Nanobody mutations at the Mini-circle protein interface

The target is Mini-circle protein: MTATTTTPRTAPEAPDAPSAPDSRGALDAERTDLLAALATARAALTGTVRGLDDEQAGRRPTVSALCPGGLVKHVASMEETWLRFVVQGPSAMSFDLPDGVTWSDLKAGTAREIPQWAIDHQSDFRMRPGETLAGILERYEEVAARSEQVIASVPDLSATQPLPDAPWSEPGAVLSVRGVLMHVITETAQHAGHADILRETLDGRTST

The starting nanobody, numbered sequentially along its chain, is: EVQLVESGGGLVQAGGSLRLSCVASGITIANNLMAWYRQPPGNERDWVATIFRGFTFYADSVKGRFTVSRDNAKNTLYLQMNSLEPEDTATYYCWDFDWEIWGQGTLVTVSS

This is the structural model for those sequences.
Amino acid sequence: MTATTTTPRTAPEAPDAPSAPDSRGALDAERTDLLAALATARAALTGTVRGLDDEQAGRRPTVSALCPGGLVKHVASMEETWLRFVVQGPSAMSFDLPDGVTWSDLKAGTAREIPQWAIDHQSDFRMRPGETLAGILERYEEVAARSEQVIASVPDLSATQPLPDAPWSEPGAVLSVRGVLMHVITETAQHAGHADILRETLDGRTST
Amino acid sequence: EVQLVESGGGLVQAGGSLRLSCVASGITIANNLMAWYRQPPGNERDWVATIFRGFTFYADSVKGRFTVSRDNAKNTLYLQMNSLEPEDTATYYCWDFDWEIWGQGTLVTVSS
């Protein structure tokens, strides 16, 4: 108890990390660089939708079903899921399969229903009735803030988690925290590029 | 214009086969969640088969007899129907979930 009492009395002299953003004062160069790259990718994506209203954000101006608002929505969900995976492992990526249906059942062709996980996945790429671009962007900011907290708190970027047992994963495959960040950066940047093309196409449409 | 157009329906005797096509215009279907539905005369529209990426799913009533497939180069969804039964008589519809559009339907009549 004496050591505990001494420790609290010296806590005010602890390293300078008083603000929530600066509580990451122990970040090494690698984490700083990866988080900066991710922030750059996010800004590229959100910049593509700046100034759009909700109707424009939901438009699908190419032959693809992609829309600007849906891309931001999907990327936010993708980042959130992967950063939960960093903390929880594969359970963070549990898919909403119908009752009594496993991935082995789907692979074997024994499923008897339209799979909800496919519906949910494709629904992420569009704006649903009642959604707003502002709300989607606000959610994305919340996800981004949580991602930074997770990465600042993880002891080791080389730590791995097993990937879920799914048809696109090799059995026993793992992914490190570093690998997750690289994947999230890559997918965010890729969708920013898609959103650039969508935005360019919208700017050529006035009304019809 | 954005549309799905089904074809390949017709009259066929029980035990026969037909191949339905659904050609998409103005959109790409390569990565879309797509399905076949059918509406028997005087009944509600029933789910038949779904394709999503490399996965296919079938209603119990058609499993083993029907095959859904997709040719991305032709932007076309197919339904191969074998061992047809009179109960398969219906108007068959193509559905694209991503775009939320239906085709106009193609009639399949299976006679005894």

All structures and outcomes described here are computed predictions, and none has been measured.

The first mutant, I27N+D98I, is predicted to be very harmful, and the starting sequence remains the working design. Binder I27 in CDR1 only grazes target V63, whereas D98 in CDR3 hydrogen-bonds to target Q122 and, through its backbone, to R60 and R126. The mutant cannot be placed reliably on the target. Isoleucine has no polar side chain to offer this site, a plausible cause, although I27N may contribute.

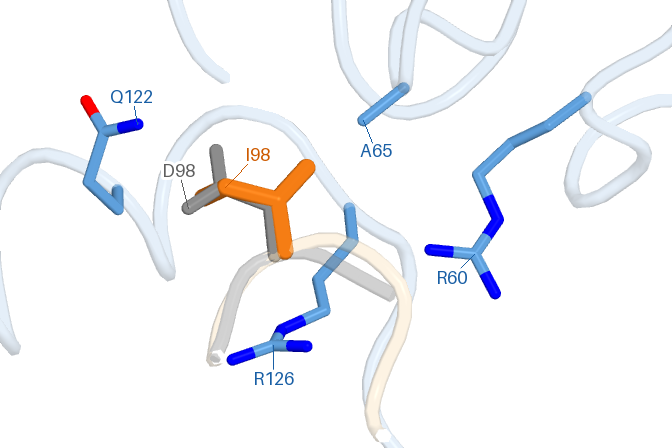
D98I is laid onto the earlier pose near target R60, A65, Q122 and R126, with the old side chain gray, the new one orange and target residues blue. The close-ups each come from a single predicted structure, whose polar contacts are dashed; the text goes by what most predictions agree on, which may be fewer bonds.

With F52I+T56P, both in CDR2, predicted affinity rises, and this becomes the working design. Isoleucine covers the same target residues as phenylalanine, W117, A118 and Q122, while position 56 stays off the target. Binder T28 gains contact with target S64, and binder Y37 with target I114. A compact hydrophobe may fit better, or proline may stiffen the loop, but the pair does not separate these effects.

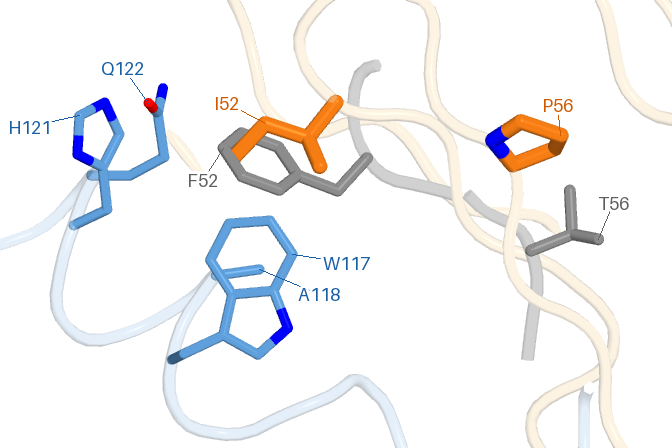
F52I and T56P are shown with target W117, A118, H121 and Q122.

I52F+R53G comes out behind in the prediction and is dropped. The restored phenylalanine adds contact with target H121, but glycine removes the hydrogen bond that binder R53 makes to that residue. Binder Y37 also loses target I114. The missing bond, a looser CDR2 or the bulkier ring could each be responsible.

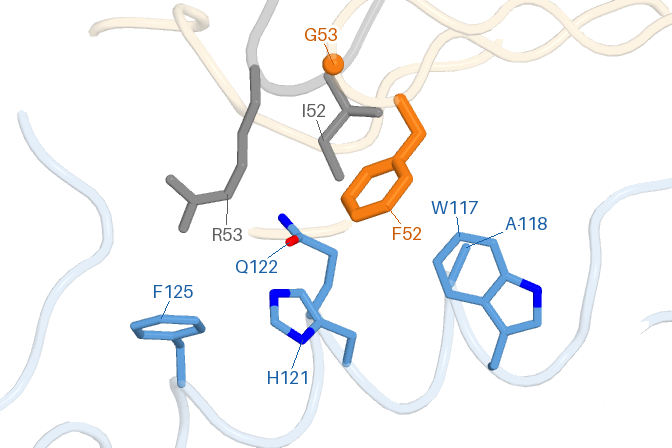
I52F and R53G appear beside target W117, A118, H121, Q122 and F125.

For A30D+W99Y, predicted affinity falls sharply, so the working design stands. Binder A30 in CDR1 has no stable contact, while W99 in CDR3 lies against target R60, S64 and A65. No dependable binding mode emerges for the mutant, leaving it unclear whether the smaller, more polar ring or the new CDR1 charge is at fault.

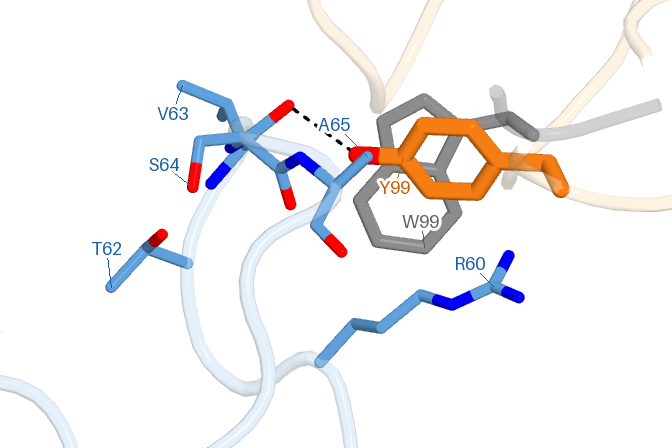
W99Y is shown with target R60, T62, V63, S64 and A65.

I52F+F97G is predicted to be deleterious and is not kept. Phenylalanine at 52 keeps the isoleucine's contacts and also reaches target W168. In CDR3, glycine gives up the ring's contacts with target I119, Q122 and R126, along with a backbone hydrogen bond to R126. That uncovered helix surface is a likely cost.

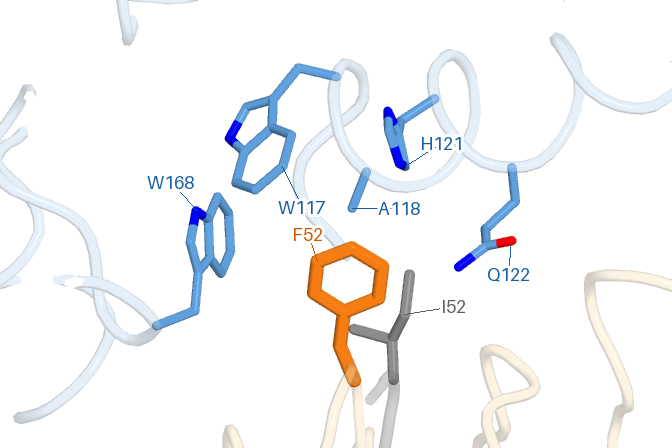
I52F is drawn among target W117, A118, H121, Q122 and W168.

L33Q+F55S comes out far behind in the prediction and is discarded. In the working design, binder L33 in CDR1 nestles among target I114, A118, I119 and Q122, and F55 in CDR2 rests against target P167 and W168. The mutant's placement is uncertain. Both mutations put polar groups on largely nonpolar surfaces, which probably weakens hydrophobic burial.

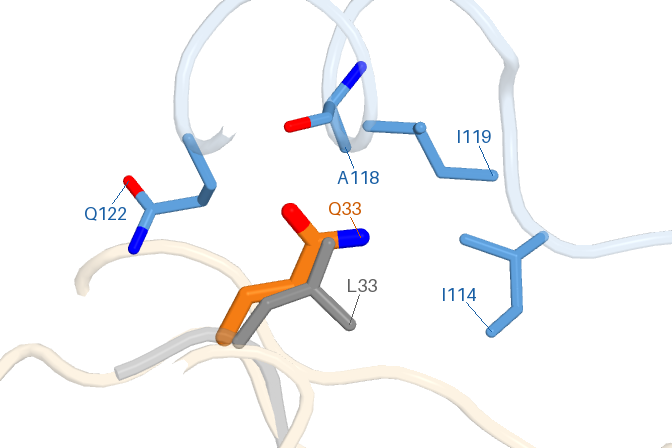
L33Q is overlaid on the earlier pose with target I114, A118, I119 and Q122.

Predicted affinity decreases steeply with I52V+D98I, which is also set aside. Valine offers one carbon less to target W117, A118 and Q122, and isoleucine cannot reproduce the aspartate's side-chain hydrogen bonding. Again there is no reliable model of the complex. D98I has now fared this way with two different partners, which casts suspicion on it without clearing I52V.

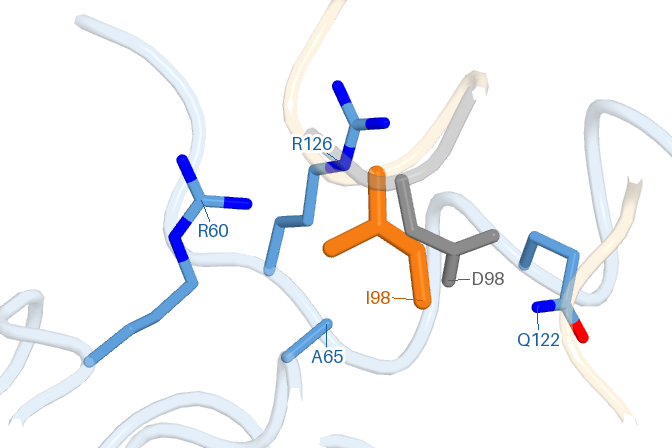
D98I is superimposed on the earlier pose beside target R60, A65, Q122 and R126.

N31S+I52T is predicted to be strongly deleterious, leaving the working design unchanged. Serine at 31 in CDR1 preserves the backbone hydrogen bond to target Q122. Threonine at 52, however, loses target W117 and Q122 and only brushes A118, while binder L33 and Y37 lose target I114. The contacts suggest that position 52 needs more nonpolar bulk than threonine provides.

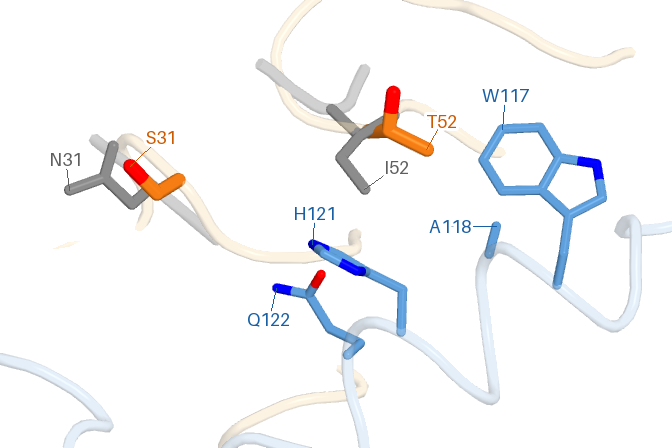
I52T and N31S are shown with target W117, A118, H121 and Q122.

R53F+F97T lowers predicted affinity by a wide margin and is rejected. Binder F53 trades the hydrogen bond to target H121 for nonpolar contact with A118 and H121. Binder T97 keeps the backbone bond to target R126 but loses the ring's contacts. The nanobody shifts, pulling its L33 away from target I114 and A118, so either mutation may be disturbing the wider fit.

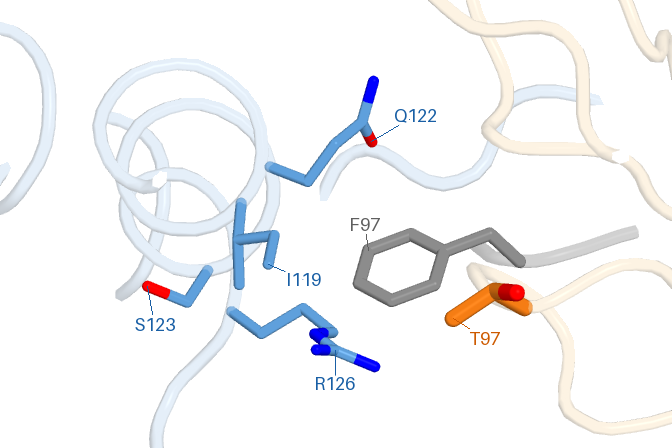
F97T is drawn with target I119, Q122, S123 and R126.

T28S+N31F, both in CDR1, is predicted to be beneficial and becomes the working design. Serine retains the contact and backbone hydrogen bond with target V63 but no longer reaches S64. Phenylalanine keeps the backbone bond to target Q122 and adds no stable contact of its own. The contacts do not explain the gain.

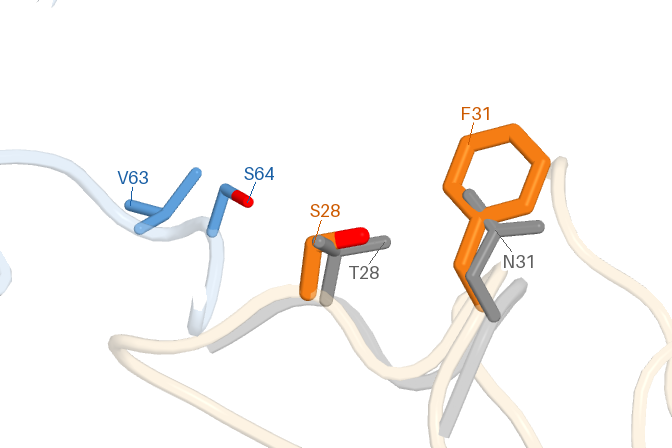
T28S and N31F are shown with target V63 and S64.

With F57H+D98T, predicted affinity drops heavily, and neither mutation is kept. Binder F57 in CDR2 sits against target P115, W117 and P167, a nonpolar patch that may suit histidine poorly. Threonine at 98 removes a negative charge near target R60 and R126. The mutant has no trustworthy pose, so neither explanation can be checked.

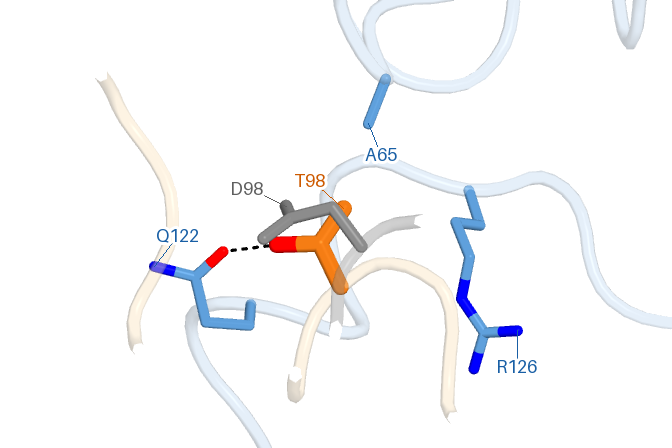
D98T is pictured with target A65, Q122 and R126.

I27V+F57A is predicted to be very harmful and goes no further. Valine trims a binder residue that hardly meets target V63, while alanine removes the whole ring facing target P115, W117 and P167. The prediction does not settle on a binding mode, but the lost ring seems the likelier cause.

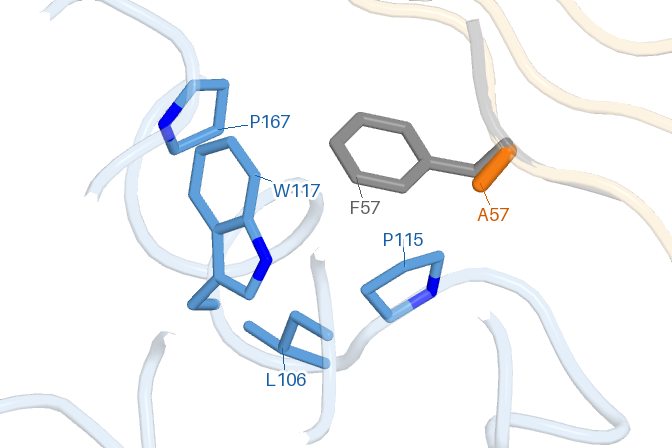
F57A is laid onto the earlier pose with target L106, P115, W117 and P167.

F57M+W99F is predicted to be neutral, and the working design stays. Methionine keeps target P115 and W117 and exchanges P167 for L106. Phenylalanine at 99 holds target S64 and A65 but loses R60, while binder D60 gains a backbone hydrogen bond with target A111. Both positions appear to accept another large hydrophobe, unless a gain at one hides a loss at the other.

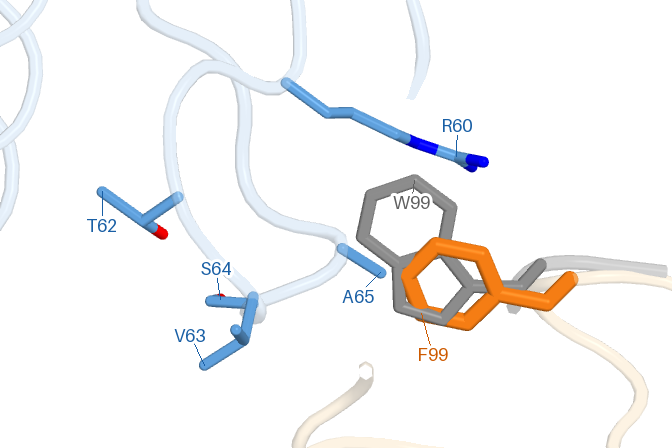
W99F appears with target R60, T62, V63, S64 and A65.

Predicted affinity decreases with S28N+F31N, which is dropped. Both binder positions keep their backbone hydrogen bonds, to target V63 and Q122 respectively, but the salt bridge between binder D60 and target R112 disappears. The local contacts offer no explanation, so any CDR1 effect may be indirect.

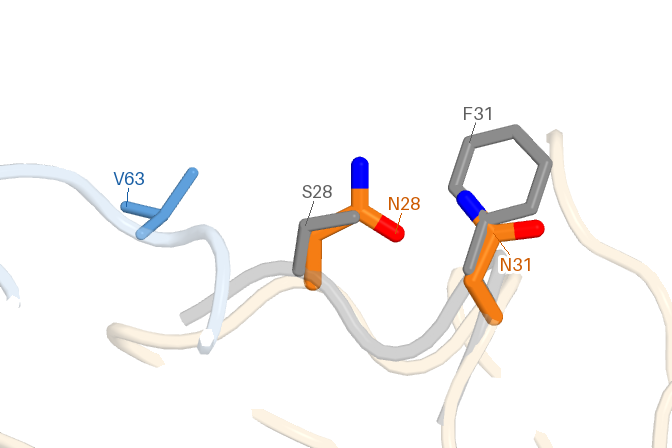
S28N and F31N are shown with target V63.

F55Y+A59F, both in CDR2, comes out ahead in the prediction and becomes the working design. Tyrosine keeps the ring against target P167 and W168. Where alanine only skims target A111, binder F59 lies against target R112, and neighboring binder D60 gains a backbone hydrogen bond with A111. Aromatic rings pair well with arginine, which may outweigh binder L33 and Y37 losing target I114, though Y55 could share the credit.

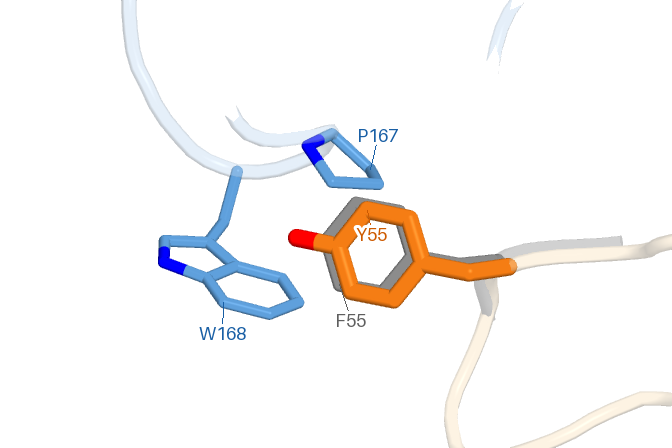
F55Y is drawn beside target P167 and W168.

S28T+F97G causes a large fall in predicted affinity and is not adopted. Threonine, the starting residue at 28, makes the same contacts with target V63 as serine. Glycine again uncovers target I119, Q122 and R126, and binder D98 loses its hydrogen bond to Q122. Every mutant lacking F97 comes out behind, suggesting that the ring supports this part of CDR3.

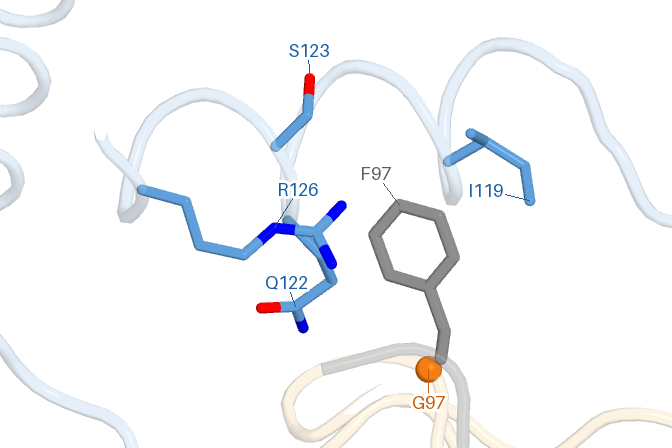
F97G is shown with target I119, Q122, S123 and R126.

F57L+W99E is predicted to be highly deleterious, so the working design holds. Leucine keeps target L106 and P115 and adds G109, but loses W117 and P167. Glutamate forms a salt bridge with target R60 in place of the tryptophan's contacts with R60, S64 and A65. The charge pair apparently cannot make up for the surface lost at the two positions.

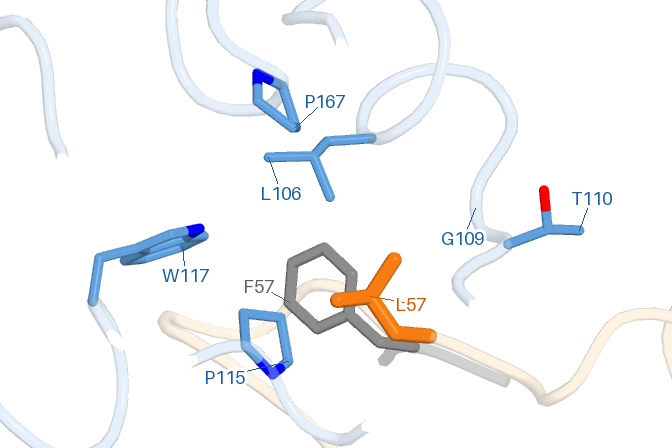
F57L is pictured among target L106, G109, T110, P115, W117 and P167.

F59L+W99K comes out behind in the prediction and is not carried forward. Leucine still touches target R112, while lysine gives up the tryptophan's contacts and brings a positive charge close to target R60. Repulsion may contribute, but since the glutamate mutant also falls behind, loss of the ring is the more consistent explanation.

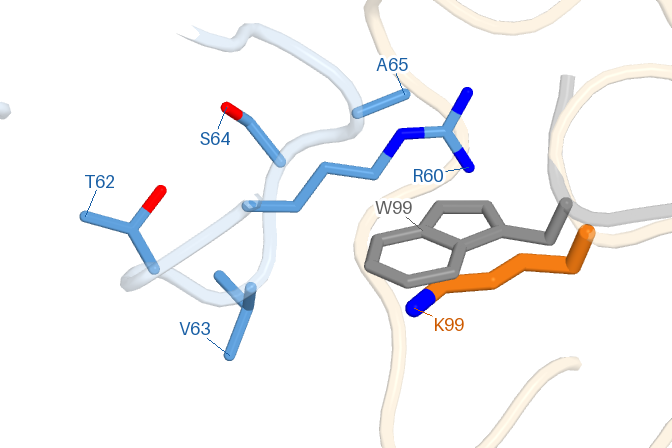
W99K is shown with target R60, T62, V63, S64 and A65.

The best design overall carries T28S+N31F+F52I+F55Y+T56P+A59F. It comes out far ahead of the start in the prediction, with a confidently modelled interface.

Its sequence is: EVQLVESGGGLVQAGGSLRLSCVASGISIAFNLMAWYRQPPGNERDWVATIIRGYPFYFDSVKGRFTVSRDNAKNTLYLQMNSLEPEDTATYYCWDFDWEIWGQGTLVTVSS

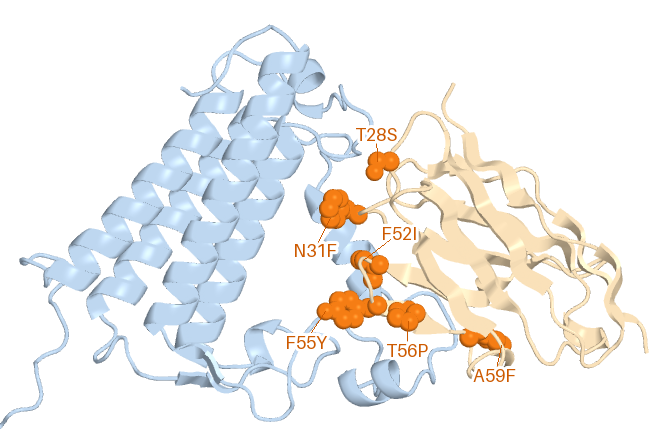
The whole final complex has the target in pale blue and the binder in pale orange, with side chains that differ from the start as orange spheres.

Against this target, the predictions favor broad nonpolar cover from L106 through R126, with a few polar anchors. All mutations come in pairs, so individual preferences are inferences. On the binder, the favored choices are leucine at 33 and isoleucine at 52 against target A118 and Q122, a ring at 55 against P167 and W168, and phenylalanine or perhaps methionine at 57 against P115 and W117. Binder F59 joins the unmutated W47 and D60 around target R112. CDR1 bonds to target V63 and Q122 through its backbone, with S28 and F31 favored for reasons the contacts leave open.

In CDR3, the predictions favor F97 over target I119, Q122 and R126, D98 hydrogen-bonding to R60 and Q122, and tryptophan or perhaps phenylalanine at 99 over S64 and A65. The unmutated binder E100 adds a salt bridge to target R126. They disfavor replacing binder R53, F97 or D98, putting small or polar side chains at 33, 52 or 57, removing the ring at 55, and placing either charge at 99.